# Reading the helical face of a YlbF family regulator

The surface covered by this binder is mostly helical, with aromatic and aliphatic side chains set among charged and polar ones. It belongs to a YlbF family regulator from Thermincola, and a 68-residue minibinder lies against it using its first and third helices.

Target sequence: MTVLEKAKELAQAIAECDELKEVRAAETRMTLDPDAQDILREFQIKQREFYNIQVNGGELTEEQKRDVERIENRMSQNEYIRKFVGAQERFEALLNSVNMIIAQAISGNSGCGCGDNGAADCCDSGCSGCN

Starting binder: SPGPSPLRQFLDASAKARVILDKKPDEEGKEEAIRILRDAAAELSKKDPFPNRLGITLISLLVNKIEQ

A model of the two together, with the target as the first chain:
């Protein structure tokens, strides 16, 4: 089986994993919550305002700074937004673990070939990281 | 203390990234936009309170969208 065929199997496993199912469920619940809807609408308005400032070279007003602080506090207090962030973090952690497995295979860190010594030290004097 | 809040840091980085993509929608522009976003994420990851986690999550979602 080729590397690309194995990659497609991995992609299917990721598409079906519990972590991604949690993200999708949390997103659905968040988009149905009226308080979260209001927060996200205000957030989109602020995104547009920041874009306009970046294009036009202006400065944030003190009101805009206060609005961002208020939106941040509201996001931090909304249980559906918090659950979505948590679910996304767990899915990202899974993806990072997959990337680490691939990186370790490329670098050859698949393990020390030490034998049946039963002790923590299985290498001669030239191998200080055999643990 | 003196730095901008995590959400403000995201909004600023997101705005910069969008301006770059408006001018350079090619792969060079995408790489530049992603670099700005990843630099902001690295700053936020120095602490782990919820606002920083929110900012990192928003950045990750935007990077994923740009890479698609």
């Amino acid at each position: 089986m080729t590397v690309l065929e194995k990659a497609k199997e991995l992609a299917q496993a990721i598409a079906e994993c519990d972590e991604l199912k949690e993200v999708r469920a949390a997103e659905t619940r968040m988009t149905l919550d009226p308080d979260a809807q209001d927060i996200l609408r205000e957030f989109q308005i602020k995104q547009r305002e920041f874009y306009n400032i970046q294009v036009n070279g202006g400065e944030l007003t003190e009101e805009q700074k206060r609005d961002v602080e208020r939106i941040e506090n509201r996001m931090s207090q909304n249980e559906y937004i918090r659950k979505f962030v948590g679910a996304q973090e767990r899915f990202e952690a899974l993806l990072n673990s997959v990337n680490m497995i691939i990186a370790q295979a490329i670098s050859g860190n698949s393990g020390c070939g030490c034998g049946d010594n039963g002790a923590a030290d299985c290498c001669d004097s030239g191998c200080s990281g055999c643990n | 203390s003196p730095g901008p809040s995590p959400l403000r840091q995201f909004l600023d980085a997101s705005a910069k990234a969008r301006v770059i993509l408006d001018k350079k929608p090619d792969e060079e522009g995408k790489e530049e936009a992603i670099r700005i976003l990843r630099d902001a994420a690295a700053e936020l990851s120095k602490k782990d309170p919820f606002p920083n986690r929110l900012g990192i999550t928003l950045i990750s979602l935007l990077v994923n969208k740009i890479e698609q």

All structures and binding outcomes here come from computation, not from measurement. Each step makes substitutions in the binder and is compared with the best design so far, initially the starting one.

## The first and third helices

What does p.Leu11Val do?

Prediction: The calculation strongly disfavors it. The binder's Leu11 nestles among target Phe43, Lys46, Gln47, Phe50 and Val68, whereas the variant finds no reliable placement. Valine is shorter and branches next to the backbone, so it probably cannot fill that space.

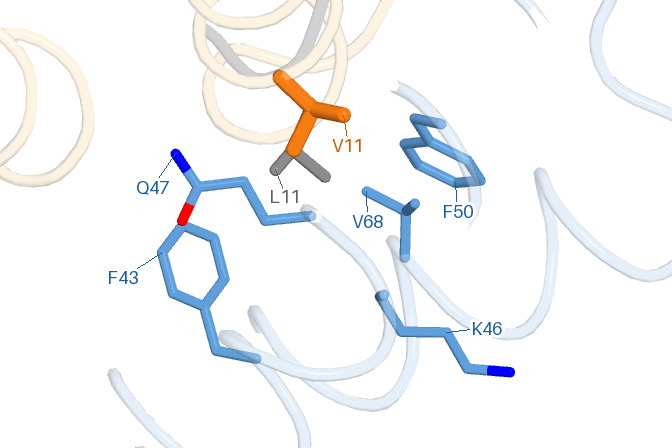
Here p.Leu11Val is shown with target Phe43, Lys46, Gln47, Phe50 and Val68, with the old side chain gray, the new one orange and the target's residues blue. Here and below, any dashes link polar atoms that lie close in one sampled model; the discussion ignores those that don't recur across predictions.

How does p.Arg53Lys fare?

Prediction: It is predicted to boost binding, and is carried forward. Arginine formed a salt bridge with target Glu89 but also sat near target Arg82. Lysine still rests against Glu89, without the bridge here or the like-charge neighbor, while binder Leu61 loses touch with target Gln88. Reduced repulsion may explain the gain.

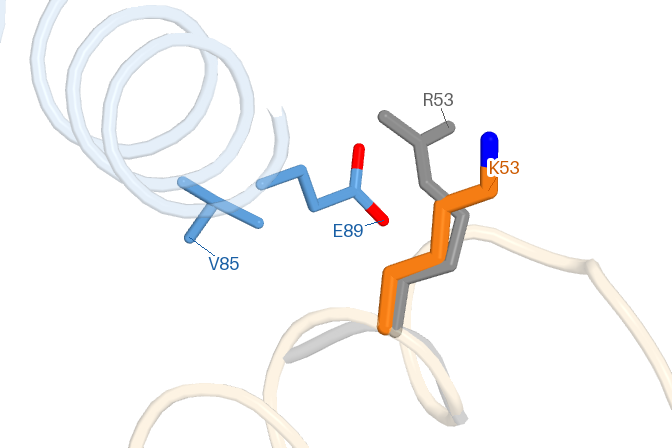
Target Val85 and Glu89 are drawn beside p.Arg53Lys.

What follows from combining p.Leu7Ala, p.Asp12Gly and p.Leu58Ile?

Prediction: The effect is strongly negative, leaving no dependable pose. Leu7 lay against target Phe43, Val68, Ile71, Glu72 and Met75, Asp12 against target Phe50, and Leu58 against target Phe43. Alanine offers less nonpolar surface and glycine can loosen a helix, but their contributions cannot be separated from isoleucine's.

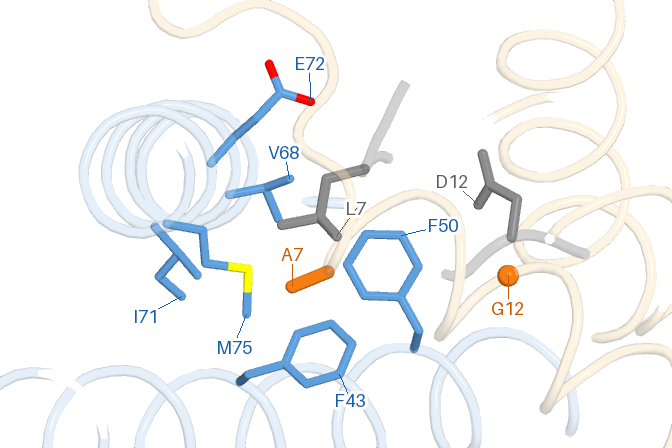
Overlaid on the earlier pose, p.Leu7Ala and p.Asp12Gly appear with target Phe43, Phe50, Val68, Ile71, Glu72 and Met75.

Does p.Glu67Leu make a difference?

Prediction: It is predicted to diminish binding. Neither side chain makes lasting contact with the target from this end of the third helix, so the interface contacts offer no explanation.

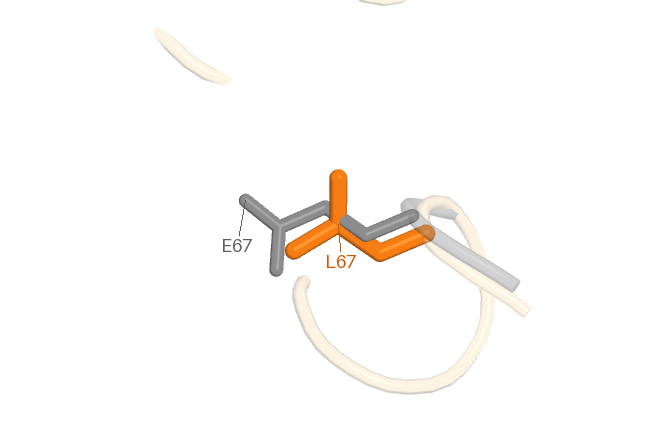
This view of p.Glu67Leu has no target residue near enough to draw.

What about p.Ser5Asn with p.Phe10Trp?

Prediction: The pair is heavily disfavored, and the model cannot place the binder with confidence. Ser5, in a loop, grazed target Val68 and Glu72, while Phe10 leaned on target Phe43. Tryptophan's larger ring may crowd that contact, though asparagine could also be responsible.

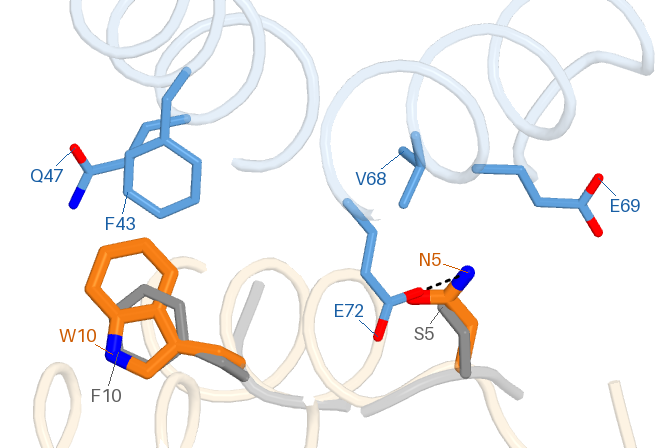
Target Phe43, Gln47, Val68, Glu69 and Glu72 accompany p.Phe10Trp and p.Ser5Asn.

How do p.Pro51Tyr, p.Leu54Met and p.Thr57Phe act together?

Prediction: They are expected to diminish binding sharply. Along the third helix, Pro51 met target Glu72, Leu54 met Met75, and Thr57 met Val85 and Gln88. The variant's pose is uncertain, perhaps because the added aromatic rings need more room than this face allows.

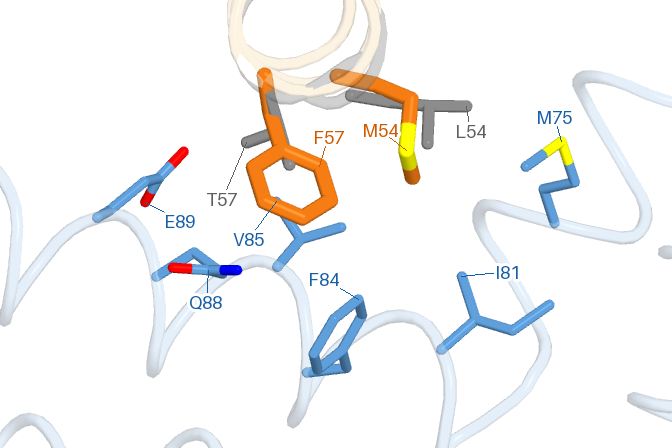
The view shows p.Thr57Phe and p.Leu54Met near target Met75, Phe84, Val85 and Gln88.

## Around the target's Tyr51, Phe43 and Arg82

What comes of p.Arg18Met plus p.Asn52His?

Prediction: The calculation favors them, and both join the best design so far. Methionine lies against target Tyr51 as arginine did, and its uncharged, flexible chain may suit the ring better. Binder position 52 has no persistent target contact before or after, but neither substitution is tested alone.

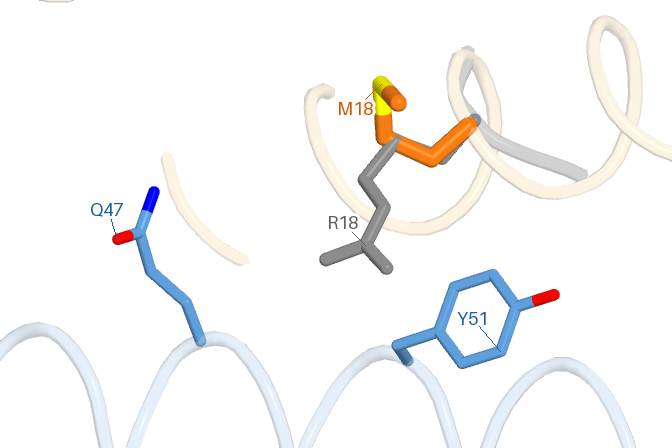
Target Gln47 and Tyr51 are shown with p.Arg18Met.

What happens with p.Ser5Tyr and p.Leu11Ile?

Prediction: The effect is markedly negative. Tyrosine settles against target Glu69 and Glu72, where serine only brushed Val68 and Glu72. Isoleucine keeps most of leucine's partners but loses target Lys46. Together with the valine result, this suggests that position 11 needs leucine's shape, although tyrosine may share the cost.

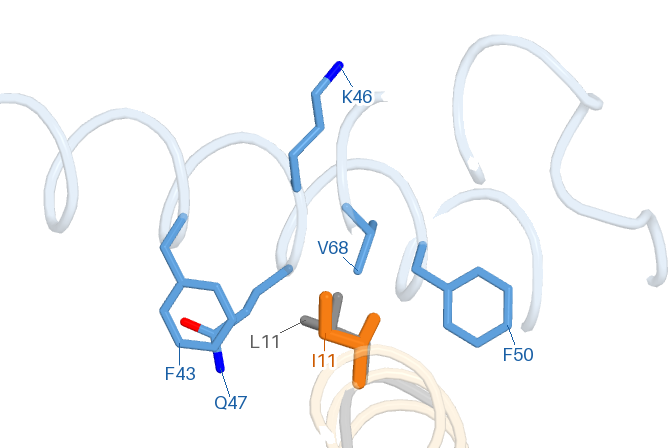
Around p.Leu11Ile are target Phe43, Lys46, Gln47, Phe50 and Val68.

How are p.Phe10Ser and p.Phe50Tyr received?

Prediction: They are strongly disfavored. Serine gives up the contact with target Phe43, while the binder's new Tyr50 retains target Ser76, Arg82 and Val85. Binder Thr57 gains target Phe84, and binder Pro51 leaves target Glu72. Lost aromatic packing at position 10 is a plausible, unisolated cause.

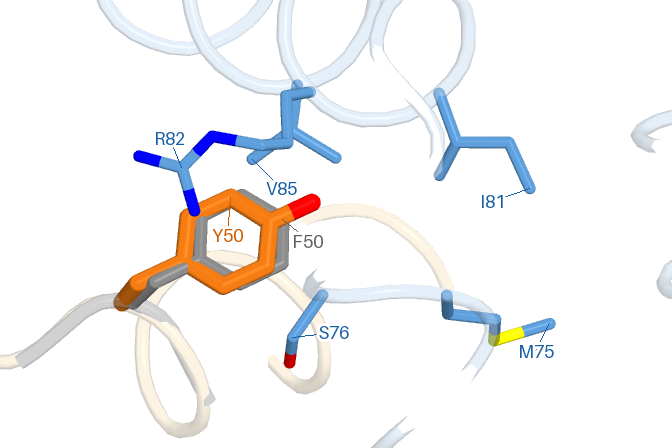
The binder's p.Phe50Tyr appears with target Met75, Ser76, Ile81, Arg82 and Val85.

## Along the first helix

What is the effect of p.Leu7Trp with p.Asp22Ile?

Prediction: Binding is predicted to diminish greatly, and no trustworthy pose emerges. Tryptophan may be too bulky for Leu7's place by target Phe43, Ile71 and Met75. Isoleucine, meanwhile, lacks the oxygens with which Asp22 could hydrogen-bond to target Tyr51.

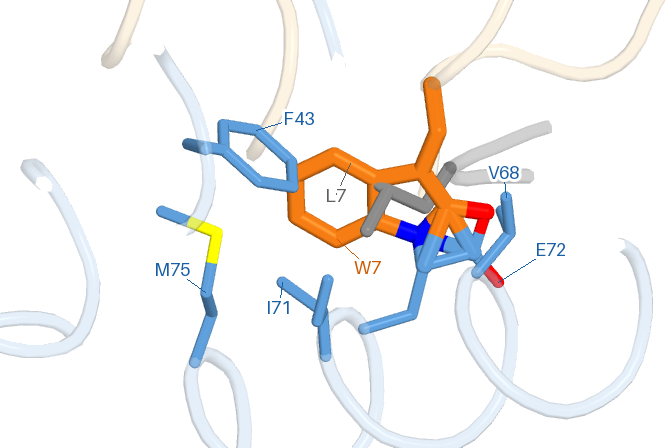
Target Phe43, Val68, Ile71, Glu72 and Met75 surround p.Leu7Trp.

Where do p.Phe10Asp and p.Leu11Ala lead?

Prediction: The calculation disfavors them by a wide margin and leaves the binder's position unresolved. Both original residues touched target Phe43. Replacing one with a charge and the other with a methyl group probably strips away much of the hydrophobic contact.

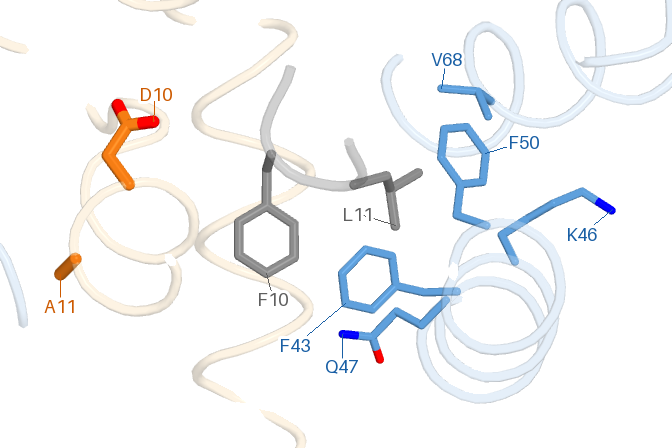
Laid onto the earlier pose, p.Leu11Ala and p.Phe10Asp are seen with target Phe43, Lys46, Gln47, Phe50 and Val68.

And p.Leu7Ile together with p.Leu11Arg?

Prediction: The effect is strongly negative, with no convincing pose. The leucines shared target Phe43 and Val68. Isoleucine shifts a branch toward the backbone, and arginine brings positive charge to a largely nonpolar site beside target Lys46. Either could spoil the fit.

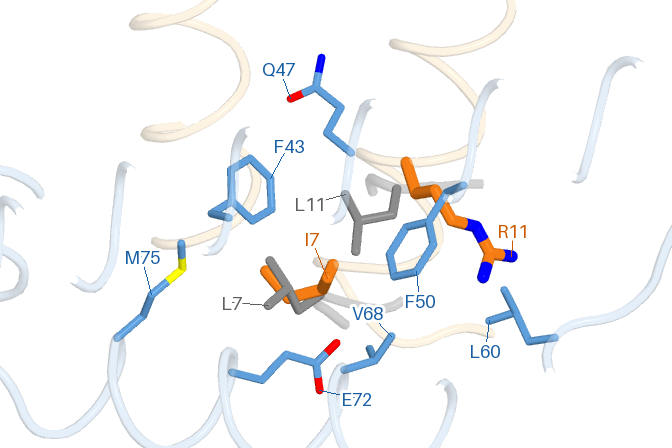
Target Phe43, Gln47, Phe50, Val68 and Met75 are among those drawn with p.Leu7Ile and p.Leu11Arg.

What does p.Asp22Val do alone?

Prediction: It is predicted to diminish binding. Aspartate both packed against target Tyr51 and hydrogen-bonded to it, while valine makes only glancing contact. This position appears to benefit from a polar partner for the tyrosine.

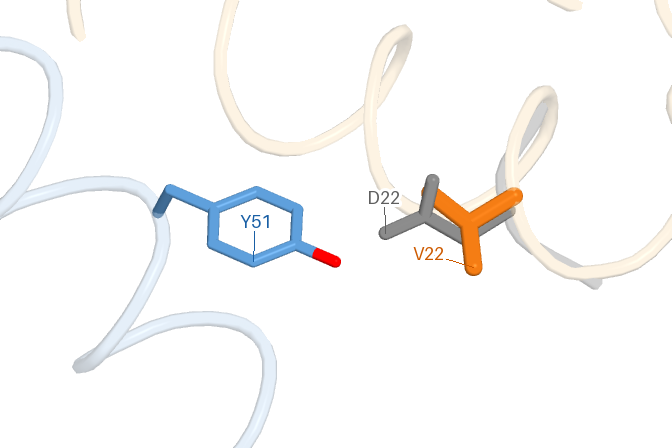
Target Tyr51 is drawn next to p.Asp22Val.

## The target's Glu89 and Phe50

How does p.Lys53Leu compare?

Prediction: It is heavily disfavored. In the best design so far, lysine does form a salt bridge with target Glu89. Leucine touches Glu89 and adds target Val85, but cannot pair with the charge. The extra packing seems a poor trade for that attraction.

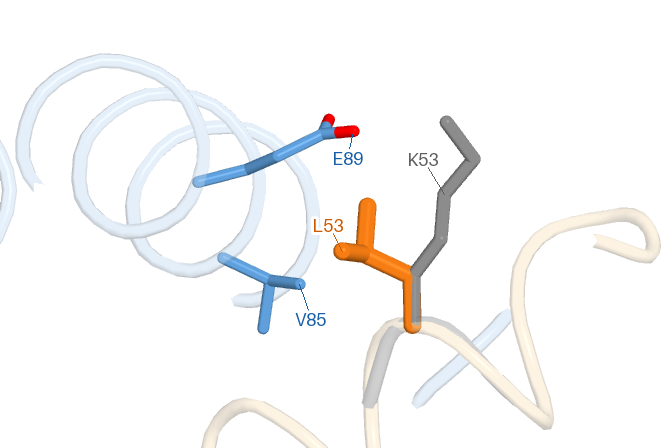
The close-up places p.Lys53Leu beside target Val85 and Glu89.

What results from p.Leu7Met and p.Leu11Ala?

Prediction: They are expected to diminish binding substantially. Methionine keeps the backbone hydrogen bond to target Glu72 but loses Ile71 and Met75, and alanine reaches only target Phe50. Binder Arg8 trades target Phe50 and Leu60 for Val68, binder Asp12 leaves Phe50, and binder Thr57 gains target Phe84. The first helix seems less snugly seated.

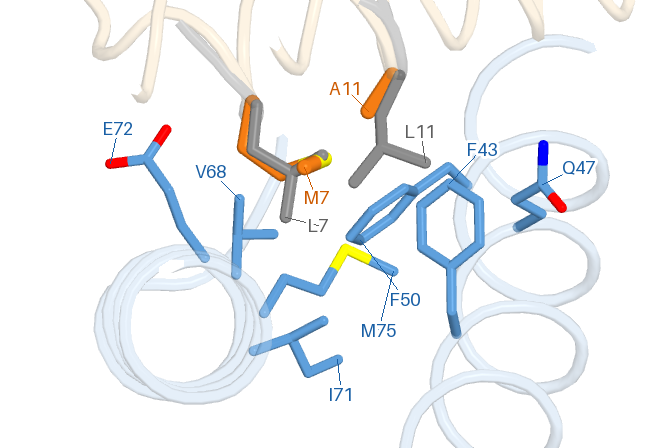
Target Phe43, Gln47, Phe50, Val68, Ile71, Glu72 and Met75 frame p.Leu7Met and p.Leu11Ala.

What about p.Phe10Trp, p.Ala15Tyr and p.Lys53Trp?

Prediction: The effect is sharply negative, and the pose is unreliable. Large rings replace the residues facing target Phe43, Phe50 and Glu89, respectively. Crowding is plausible, especially where little Ala15 sat, and the charge pairing with Glu89 is no longer possible.

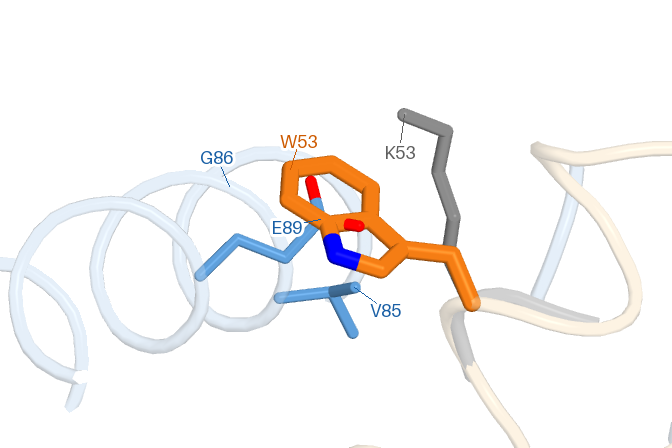
Superposed on the earlier pose, p.Lys53Trp is shown with target Val85, Gly86 and Glu89.

## The target's Met75, Glu72 and Glu92

How do p.Met18Gln and p.Leu54Ser fare?

Prediction: The calculation strongly disfavors them. Glutamine still lies on target Tyr51, but serine no longer holds Leu54's contact with target Met75. That lost nonpolar contact is the more visible explanation, though glutamine's polarity may contribute.

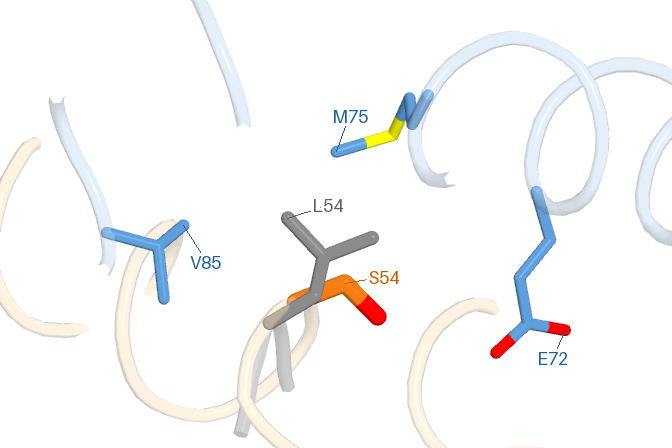
Target Glu72, Met75 and Val85 appear with p.Leu54Ser.

What do p.Ser5Leu, p.Leu7Glu and p.Leu61Met bring?

Prediction: Their effect is strongly negative, with no settled pose. Glutamate puts a negative charge into Leu7's mostly hydrophobic site, next to target Glu72, which is probably costly. The changes at Ser5, also near Glu72, and Leu61, which touched target Phe84, cannot be judged separately.

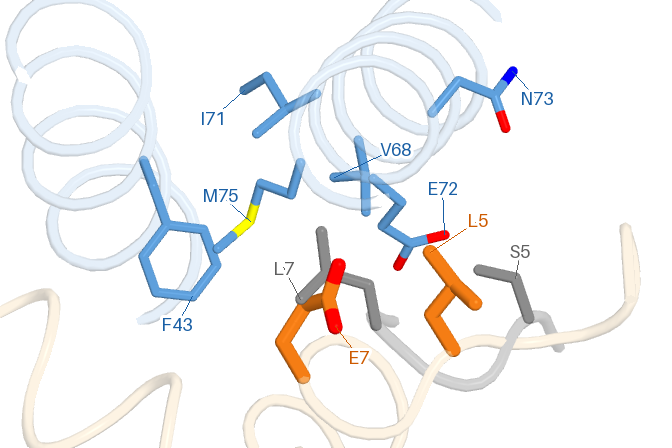
Drawn around p.Leu7Glu and p.Ser5Leu are target Phe43, Val68, Ile71, Glu72, Asn73 and Met75.

What happens with p.Asp12Ser, p.Pro49Ser and p.Ser60Lys?

Prediction: They are predicted to boost binding, and all are kept. Lys60 forms a salt bridge with target Glu92, which serine hardly reached. Ser12 only skims target Phe50, where aspartate packed, and loop position 49 still has no stable target contact. Binder Ser5 gains a hydrogen bond to target Glu72, and binder Arg8 gains target Val68. The salt bridge is an appealing explanation, but is not isolated.

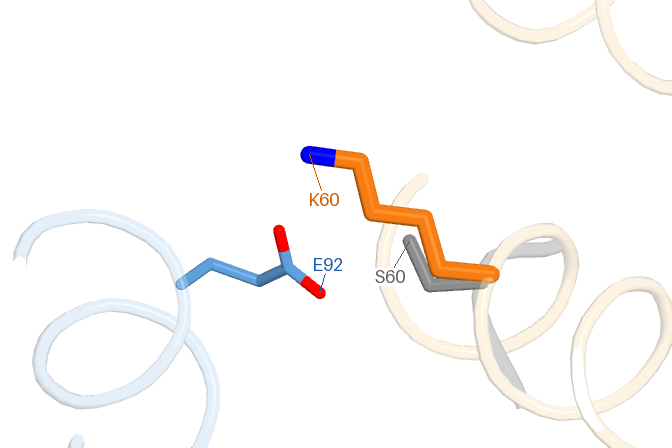
Target Glu92 is shown with p.Ser60Lys.

## What this surface wants

The best design overall carries p.Asp12Ser, p.Arg18Met, p.Pro49Ser, p.Asn52His, p.Arg53Lys and p.Ser60Lys. It is predicted to bind far better than the starting design, with a confidently modelled interface.

Final binder: SPGPSPLRQFLSASAKAMVILDKKPDEEGKEEAIRILRDAAAELSKKDSFPHKLGITLIKLLVNKIEQ

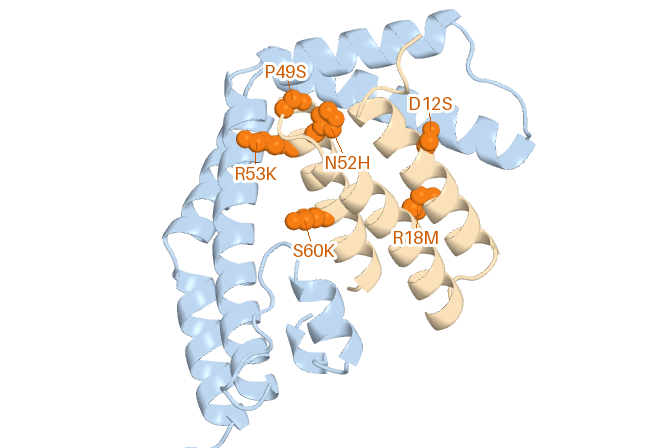
The whole final complex has the target in pale blue, the binder in pale orange and side chains that differ from the start as orange spheres.

The predictions favor a closely fitted hydrophobic center: binder Leu7, Phe10 and Leu11 around target Phe43, and binder Leu54 against target Met75. The evidence is most direct for Leu11, since the others were changed only in combinations. Binder Phe50, Thr57, Leu58 and Leu61 extend the packing along the third helix.

Around that center, they favor Asp22 as a hydrogen-bonding partner for target Tyr51, and lysine at position 53, over arginine or leucine, facing target Glu89. Met18 against target Tyr51 and Lys60 opposite target Glu92 also belong to favored designs, though their credit is shared.

The calculations argue against shrinking, rebranching or charging the central side chains, adding bulky rings at existing contacts, and replacing the polar partners of target Tyr51 and Glu89 with nonpolar ones.